# Fitting a minibinder to a Demequina endonuclease domain

The chemical problem at this site was how to cover exposed hydrocarbon without stranding the polar groups around it. The target, an endonuclease domain-containing protein from Demequina, offered a helix on which leucines lay among amides, a histidine and arginines, with a charged loop alongside.

Target sequence: MLAWFTEGATSALEVRAKHETFVGTRFKDFEWQAEIPLVRRKVRVDMLHRKAQLVIELDGDAYHSTRTDREADRDRQNALVASGFTVLRFGWHDIVDHPQWCRDQVNNAILHRLSRARSQ

Starting binder, 67 residues: GEEYLVTAFLWDEDFNELARSRVRAPSPNVTVTLTYDGREYEITNAGFFEDDDGYRAYLMIEPDDAQ

The two are predicted to dock like this:
Amino acid sequence: MLAWFTEGATSALEVRAKHETFVGTRFKDFEWQAEIPLVRRKVRVDMLHRKAQLVIELDGDAYHSTRTDREADRDRQNALVASGFTVLRFGWHDIVDHPQWCRDQVNNAILHRLSRARSQ
Amino acid sequence: GEEYLVTAFLWDEDFNELARSRVRAPSPNVTVTLTYDGREYEITNAGFFEDDDGYRAYLMIEPDDAQ
């Protein structure tokens, strides 16, 4: 636990999600802190299932944000969705108090998206 | 009442359908129990993936689970 926390001051939420919540074979294909090349920009996301085009964002900290920061975050998410990605967002309450629900939601999203990609 | 229709799918690693079960429930957030080849599986719907025929939930047999 402590070694994970020192990973470059990664948020406590990300550390918990990576090492406790989204562990096991069902989540082995996730890339962490992944870059996605979109048409007009690269975006960096907390978790990416590339084959399923599924992005998971971990938004656990209340932090001070400007109007510009919120607009940029909205524009980034819109770009991902417009490019065909499904985006799920989990906060501190979700991960800490409902970890199995988070696992079930992500499992459903992976398998739903993979089934669509195979059956067209 | 039981206004939500949930279809649970059990797949192998190649996405071949092994079994399905359909239930009506008072909430779309349900766990559906399936029996296949003498084994019991629990498939939880925790998402929003709905088509014309209701909600869909999925479980894939993992190598460890197949034992």
């Amino acid at each position: 636990m402590l070694a994970w926390f020192t990973e470059g001051a990664t948020s406590a939420l990300e550390v918990r999600a990576k090492h406790e919540t989204f562990v096991g074979t069902r989540f082995k294909d996730f890339e962490w802190q992944a870059e996605i090349p979109l048409v007009r920009r690269k975006v960096r996301v907390d978790m990416l299932h590339r084959k399923a085009q599924l992005v998971i964002e971990l938004d656990g900290d209340a932090y001070h944000s400007t109007r510009t920061d919120r607009e940029a975050d909205r524009d980034r998410q819109n770009a991902l969705v417009a490019s065909g990605f499904t985006v799920l967002r989990f906060g501190w309450h979700d991960i800490v108090d409902h970890p199995q629900w988070c696992r079930d939601q992500v499992n459903n999203a992976i398998l739903h998206r993979l089934s669509r990609a195979r059956s067209q | 009442g039981e206004e939500y229709l949930v279809t649970a799918f059990l797949w192998d690693e190649d996405f071949n359908e092994l079994a399905r079960s359909r239930v009506r429930a008072p909430s779309p957030n349900v766990t559906v129990t399936l029996t296949y080849d003498g084994r019991e599986y629990e498939i939880t719907n925790a998402g929003f993936f709905e088509d014309d025929d209701g909600y869909r939930a999925y479980l894939m047999i993992e190598p460890d689970d197949a034992q």

All structures and binding outcomes here were computed, not measured. Each step made replacements in the binder and was compared with the baseline, the best design up to that point.

## 1. W11F/V23T/F49Y/M60N

Binder W11 lay against target L111 and S115, F49 against N108, A109 and H112, and M60 against L111. V23 had no stable partner. As far as binding goes, the set was predicted to be detrimental. The variant could not be placed reliably. Trimming both side chains over target L111 may have hurt, but no replacement was isolated.

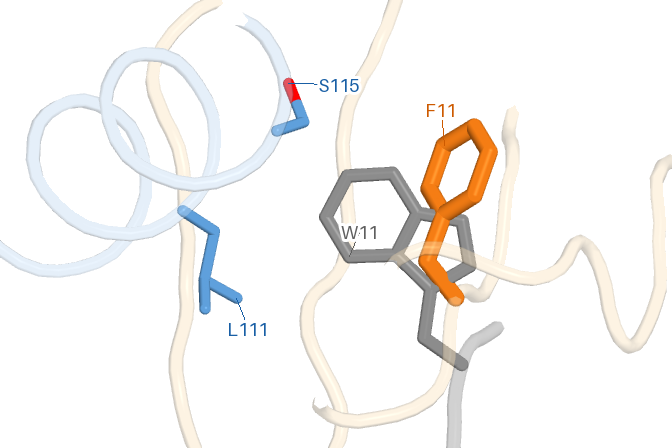
W11F near target L111 and S115, overlaid on the earlier pose, with the old side chain gray, the new one orange and target residues blue. Throughout, dashed lines are the polar contacts of just the one model drawn; only those that persist from model to model count as bonds in the text.

## 2. A46L/F49W/A57S/L59V

Binder A46 nestled against target W101, D104 and Q105, with a backbone hydrogen bond to Q105, and F49 covered N108, A109 and H112. A57 grazed target N108, and L59 grazed R26 and L111. Together, the replacements compromised predicted affinity. No dependable binding geometry emerged; enlarging two side chains already against the helix may have crowded it.

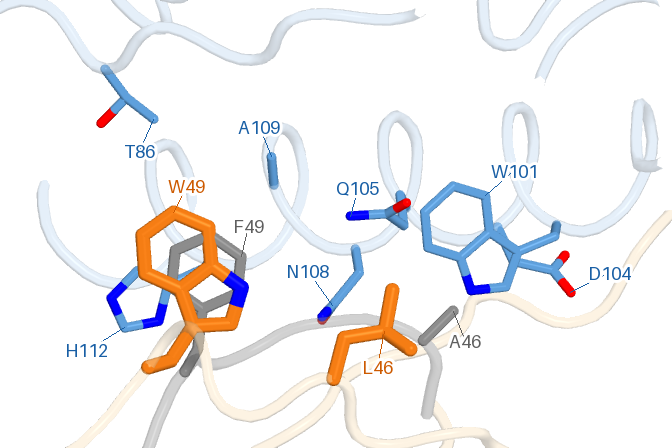
F49W and A46L near target W101, D104, Q105, N108 and H112.

## 3. W11L/A46S/D51V/M60T

Binder W11 and M60 shared target L111, A46 met W101, D104 and Q105, and D51 had no lasting contact. The modelled hold on the target became looser. The complex was too uncertain to interpret, though reduced cover over target L111 was again a possible cause.

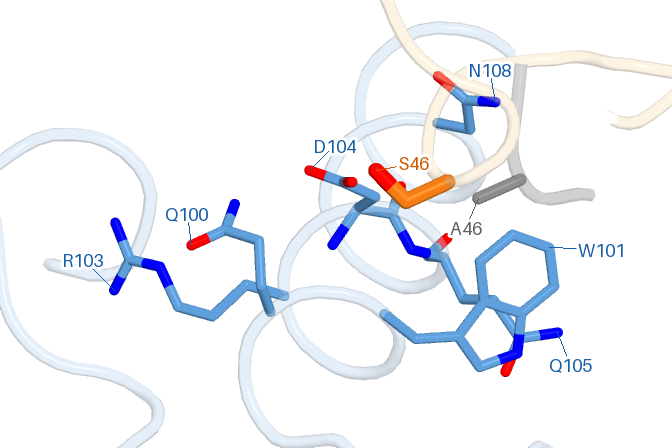
A46S overlaid on the earlier pose, near target W101, D104 and Q105.

## 4. F48S

Binder F48, on a strand, only brushed target Q105. For binding, serine was predicted to be detrimental. No trustworthy placement was found. So marginal a contact did not explain the loss, and the ring may instead have supported the binder's own structure.

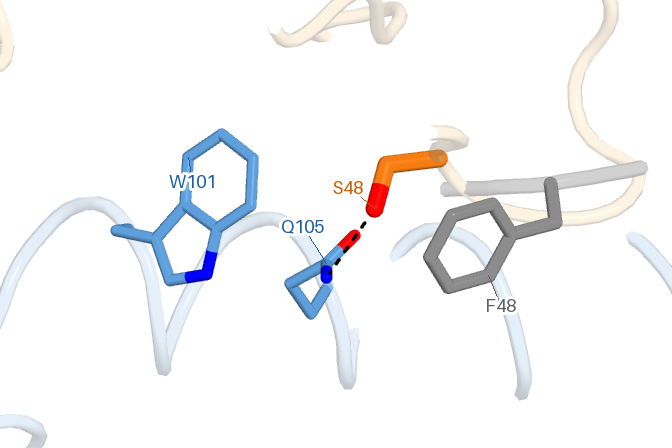
F48S near target W101 and Q105.

## 5. F15Y

Binder F15, in a loop, rested on target L111, L114, S115 and R118. Introducing tyrosine greatly improved predicted affinity, and this became the baseline.

Y15 kept the packing on target L111 and L114, hydrogen-bonded to D29 and H49, and reached R118 through a backbone hydrogen bond. Binder W11 also gained target L114 and R118, while E13 settled against T25. Tyrosine probably suited this boundary between greasy and polar surfaces because its ring could cover the leucines while its hydroxyl found partners beyond them.

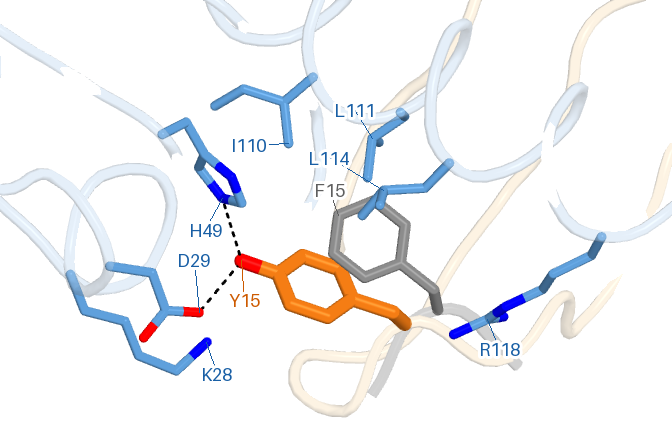
F15Y near target D29, H49, L111, L114 and R118, with the old binder overlaid on the new pose.

## 6. D14E/Y15W/F48M/L59I

Binder Y15 linked target D29 and H49 to the leucine patch. D14 skimmed target R118, L59 skimmed R26, N107 and L111, and F48 had no persistent partner. The computed hold became much looser. The binding arrangement was unresolved. Tryptophan is bulkier and lacks the hydroxyl, which made Y15W a plausible but unproven cause.

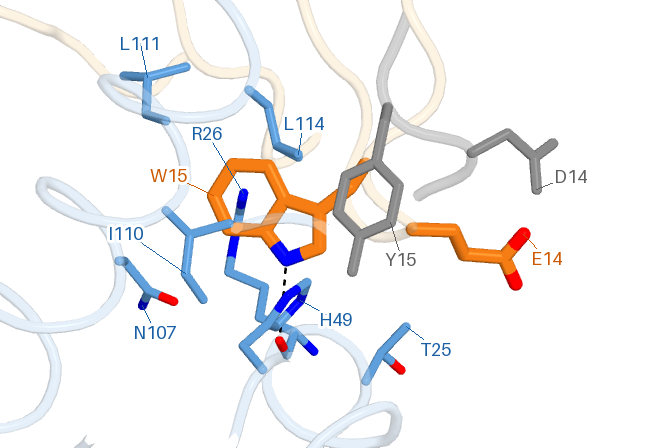
Y15W and D14E near target T25, R26, H49, L111 and L114.

## 7. E13P/F48Y/E50A

Binder E13 lay against target T25 and made a backbone hydrogen bond to K28, while F48 and E50 lacked stable contacts. As far as binding goes, the set was predicted to be about neutral, and it was not kept.

P13 preserved both interactions, suggesting that they did not need glutamate's charge. Y48 grazed target Q105, A50 stayed uninvolved, and binder R56 gained a hydrogen bond to target S115.

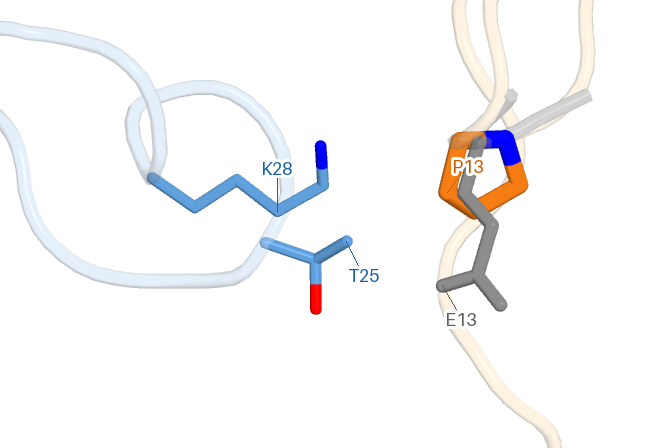
E13P near target T25 and K28.

## 8. F48Y/F49Y/E62D

Binder F48 had no regular partner, F49 now only brushed target H112, and E62 packed and formed a salt bridge with target R26. The combination improved predicted affinity and became the baseline.

Y48 covered target N108, A109 and H112, the patch that F49 had occupied at the start, while Y49 made no lasting contact. The shorter D62 only skimmed target T25 and R26, but binder D65 formed a salt bridge with R26 and R56 hydrogen-bonded to S115. F48Y had not packed this way in step 7, so the gain probably reflected a joint adjustment.

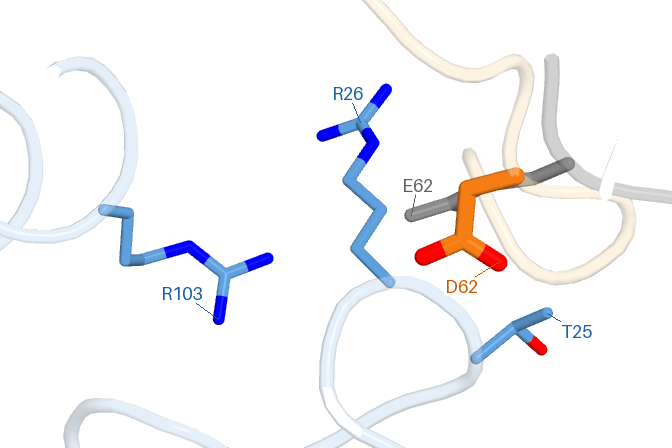
E62D near target T25, R26 and R103.

## 9. D62Y

Binder D62 sat at the edge of target T25 and R26. With tyrosine, the predicted hold was far looser. The variant had no reliable position on the target. Even a lightly touching carboxylate may have complemented the arginine, or the ring may have been too large for this spot.

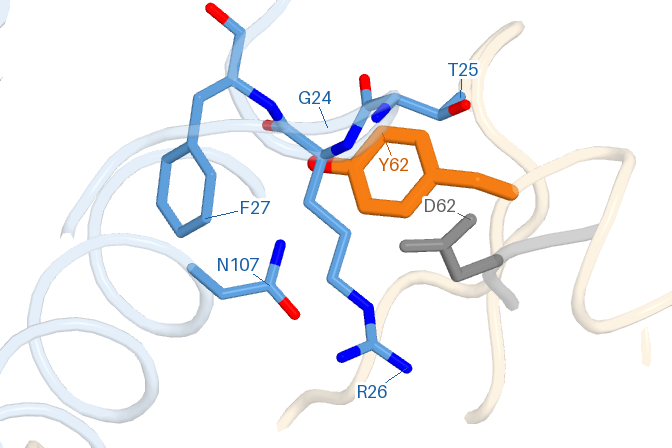
D62Y overlaid on the earlier pose, near target T25, R26 and N107.

## 10. W11I

Binder W11 spread across target L111, L114, S115 and R118. For binding, isoleucine was predicted to be strongly detrimental.

I11 reached only target L111. Binder E13 also lost target T25 and K28, and Y15 lost its hydrogen bond to D29. Hydrophobicity alone was apparently insufficient: a broad ring may have helped seat the neighboring loop in a way that a compact, branched side chain could not.

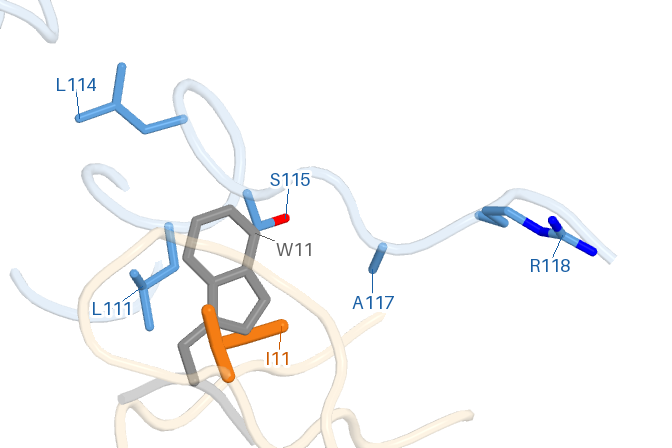
W11I near target L111, L114, S115 and R118.

## 11. T44Y/Y48N/R56N

Binder T44 made a backbone hydrogen bond to target N108, Y48 covered N108, A109 and H112, and R56 hydrogen-bonded to S115. Introducing the set compromised modelled affinity.

Y44 retained the backbone bond, but N48 lost hold of the helix and N56 merely grazed target N108. Binder Y49 picked up target A109 and Y58 bonded to S115, apparently without making up for the lost ring and arginine.

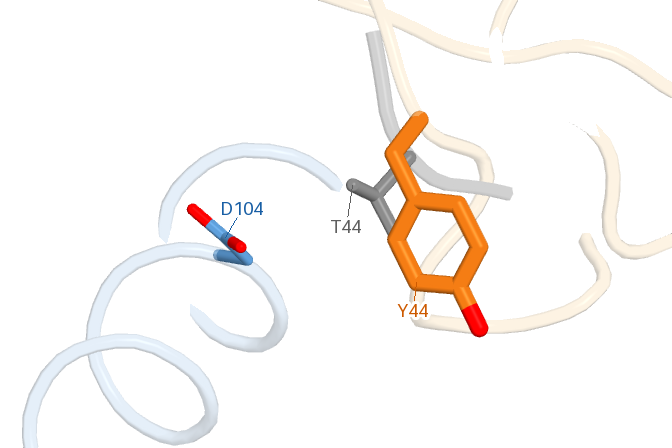
T44Y near target D104.

## 12. Y15E/D62S/D64Q

Binder Y15 bonded to target D29, H49 and R118 and covered L111 and L114. D62 lightly touched target T25 and R26, and D64 touched T25 just as lightly. The computed hold became far looser. No credible complex was obtained. Glutamate would have removed the ring and put negative charge near target D29, although the two lost aspartates could also have contributed.

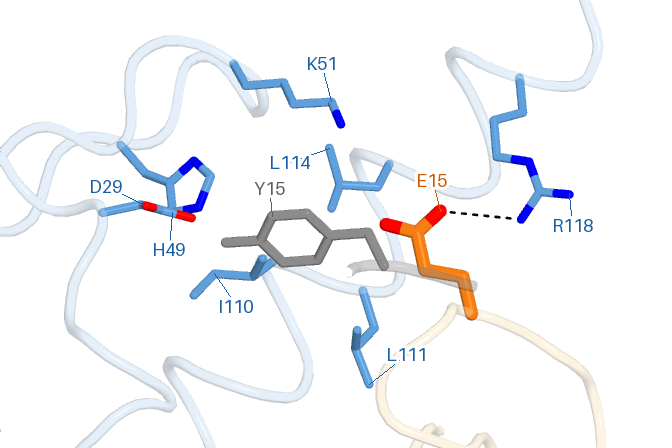
Y15E near target D29, H49, L111, L114 and R118.

## 13. M60R

Binder M60 lay among target T25, R26 and L111, with backbone hydrogen bonds to R26 and N107. As far as binding goes, arginine was predicted to be highly detrimental. Its placement remained uncertain, but a positive charge between target R26 and a leucine was probably a poor substitute for flexible, nonpolar methionine.

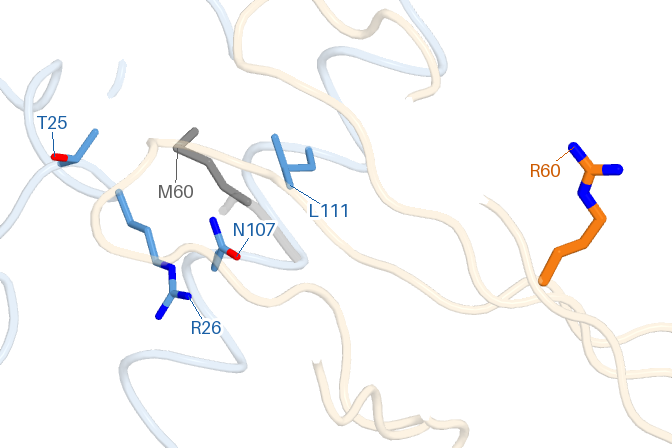
M60R overlaid on the earlier pose, near target T25, R26, N107 and L111.

## 14. W11Y/E13A/G47Q/D52V

Binder W11 covered target L111, L114, S115 and R118, and E13 met T25 and, through a backbone bond, K28. G47 and D52 had no stable partners. Together, the replacements improved predicted affinity, giving a new baseline.

Y11 packed only on target L111, and A13 kept the backbone bond. Q47 hydrogen-bonded to target Q105, and V52 packed on H112 and R116. Binder D14 gained a salt bridge to target K28, while D51 gained one to R116 and a hydrogen bond to H112. These additions apparently outweighed the loss of the binder's Y15 contact with L111, T44 bond to N108 and R56 bond to S115. No single replacement could be credited.

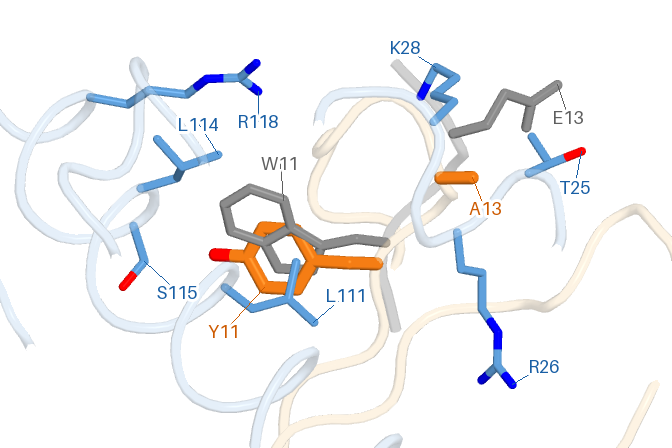
W11Y and E13A near target T25, K28, L111, L114 and R118.

## 15. Y11H/A13G/R56E/M60R

Binder Y11 rested on target L111, A13 made a backbone bond to K28, and R56 sat near the like-charged R116. M60 packed on target R26, N107 and L111, with a backbone bond to R26. The predicted hold was much looser. No convincing pose was found. M60R had been damaging alone and may have masked any benefit from reversing the charge at binder position 56.

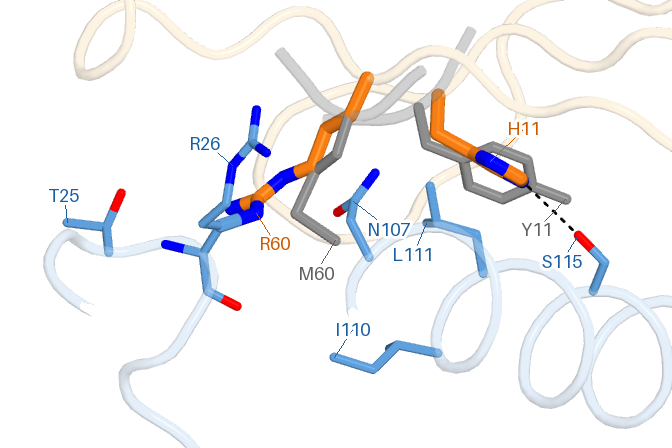
M60R and Y11H near target R26, N107, L111 and S115.

## 16. Y11V

Binder Y11 packed on target L111 alone. For binding, valine was predicted to be severely detrimental.

V11 touched target S115 instead. Binder Y15 regained target L111, and N45 and Y49 formed hydrogen bonds with N108. However, binder A13 and D14 both lost target K28, and Y15 lost its bond to D29. As with isoleucine, removing the ring seemed to unseat the adjacent loop.

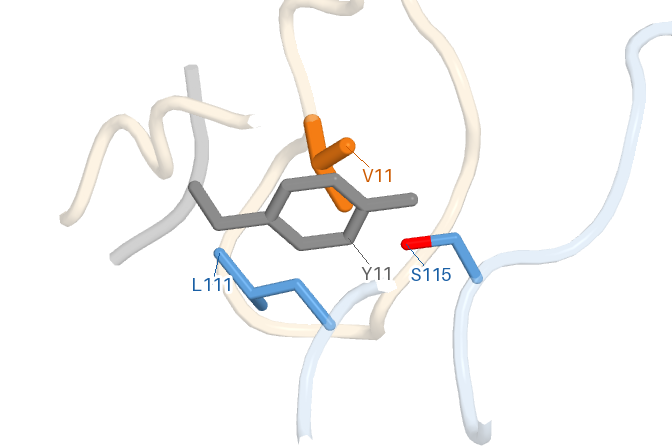
Y11V near target L111 and S115.

## 17. A13S/V52F/Y58K

Binder A13 made a backbone bond to target K28, V52 lay on H112 and R116, and Y58 covered N108, L111 and H112 while hydrogen-bonding to H112. Introducing the set badly compromised predicted affinity.

S13 kept its bond and added target T25, F52 retained only R116, and K58 packed on L111 and bonded to S115. Binder D51 lost its hydrogen bond to target H112, Q47 lost its bond to Q105, and Y15 stopped packing on D29. Withdrawal from target H112 was a likely cause, though it could not be assigned to one replacement.

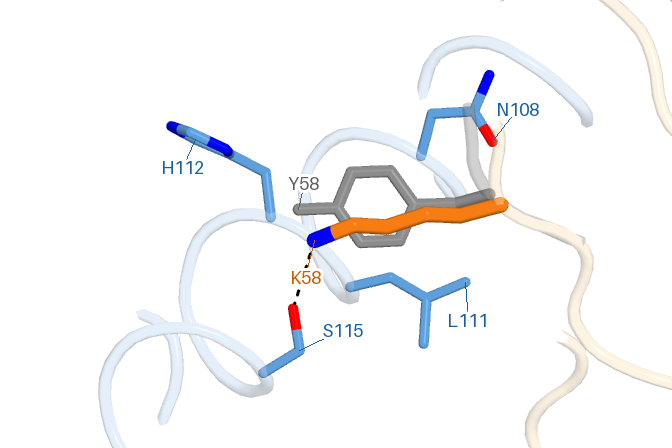
Y58K near target N108, L111, H112 and S115.

## The resulting design and what the predictions favored

The best design came from step 14. It carried W11Y/E13A/F15Y/G47Q/F48Y/F49Y/D52V/E62D and was predicted to bind far better than the start, with a confidently modelled interface.

Final binder: GEEYLVTAFLYDADYNELARSRVRAPSPNVTVTLTYDGREYEITNAQYYEDVDGYRAYLMIDPDDAQ

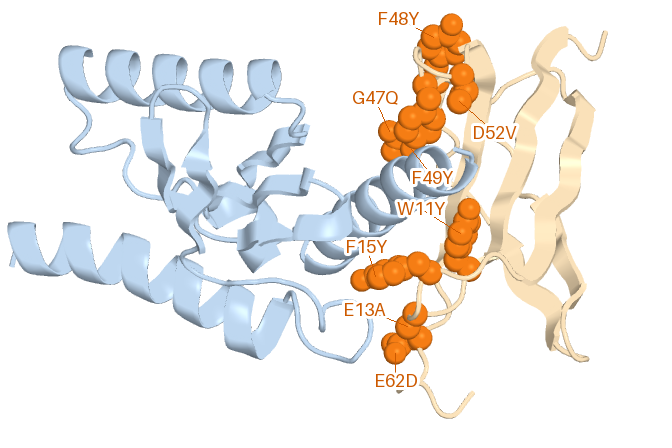
The whole final complex, with the target pale blue, the binder pale orange and side chains that differ from the start shown as orange spheres.

The predictions favored uncharged cover over the target's leucines, with polar partners around the rim. The clearest preference was tyrosine at binder position 15, packing on target I110 and L114 and hydrogen-bonding to D29 and H49. Over target L111, they favored tryptophan or tyrosine at binder position 11 and methionine at 60.

With less direct evidence, they favored binder Y58 and V52 against target H112, Q47 beside Q105, and an aromatic ring at binder position 48. Acidic side chains suited the basic rim: in the final model, binder D14, D51 and D62 paired with target K28, R116 and R26, respectively.

The replacements to avoid, according to the predictions, were isoleucine or valine at binder position 11, serine at 48, arginine at 60 and tyrosine at 62.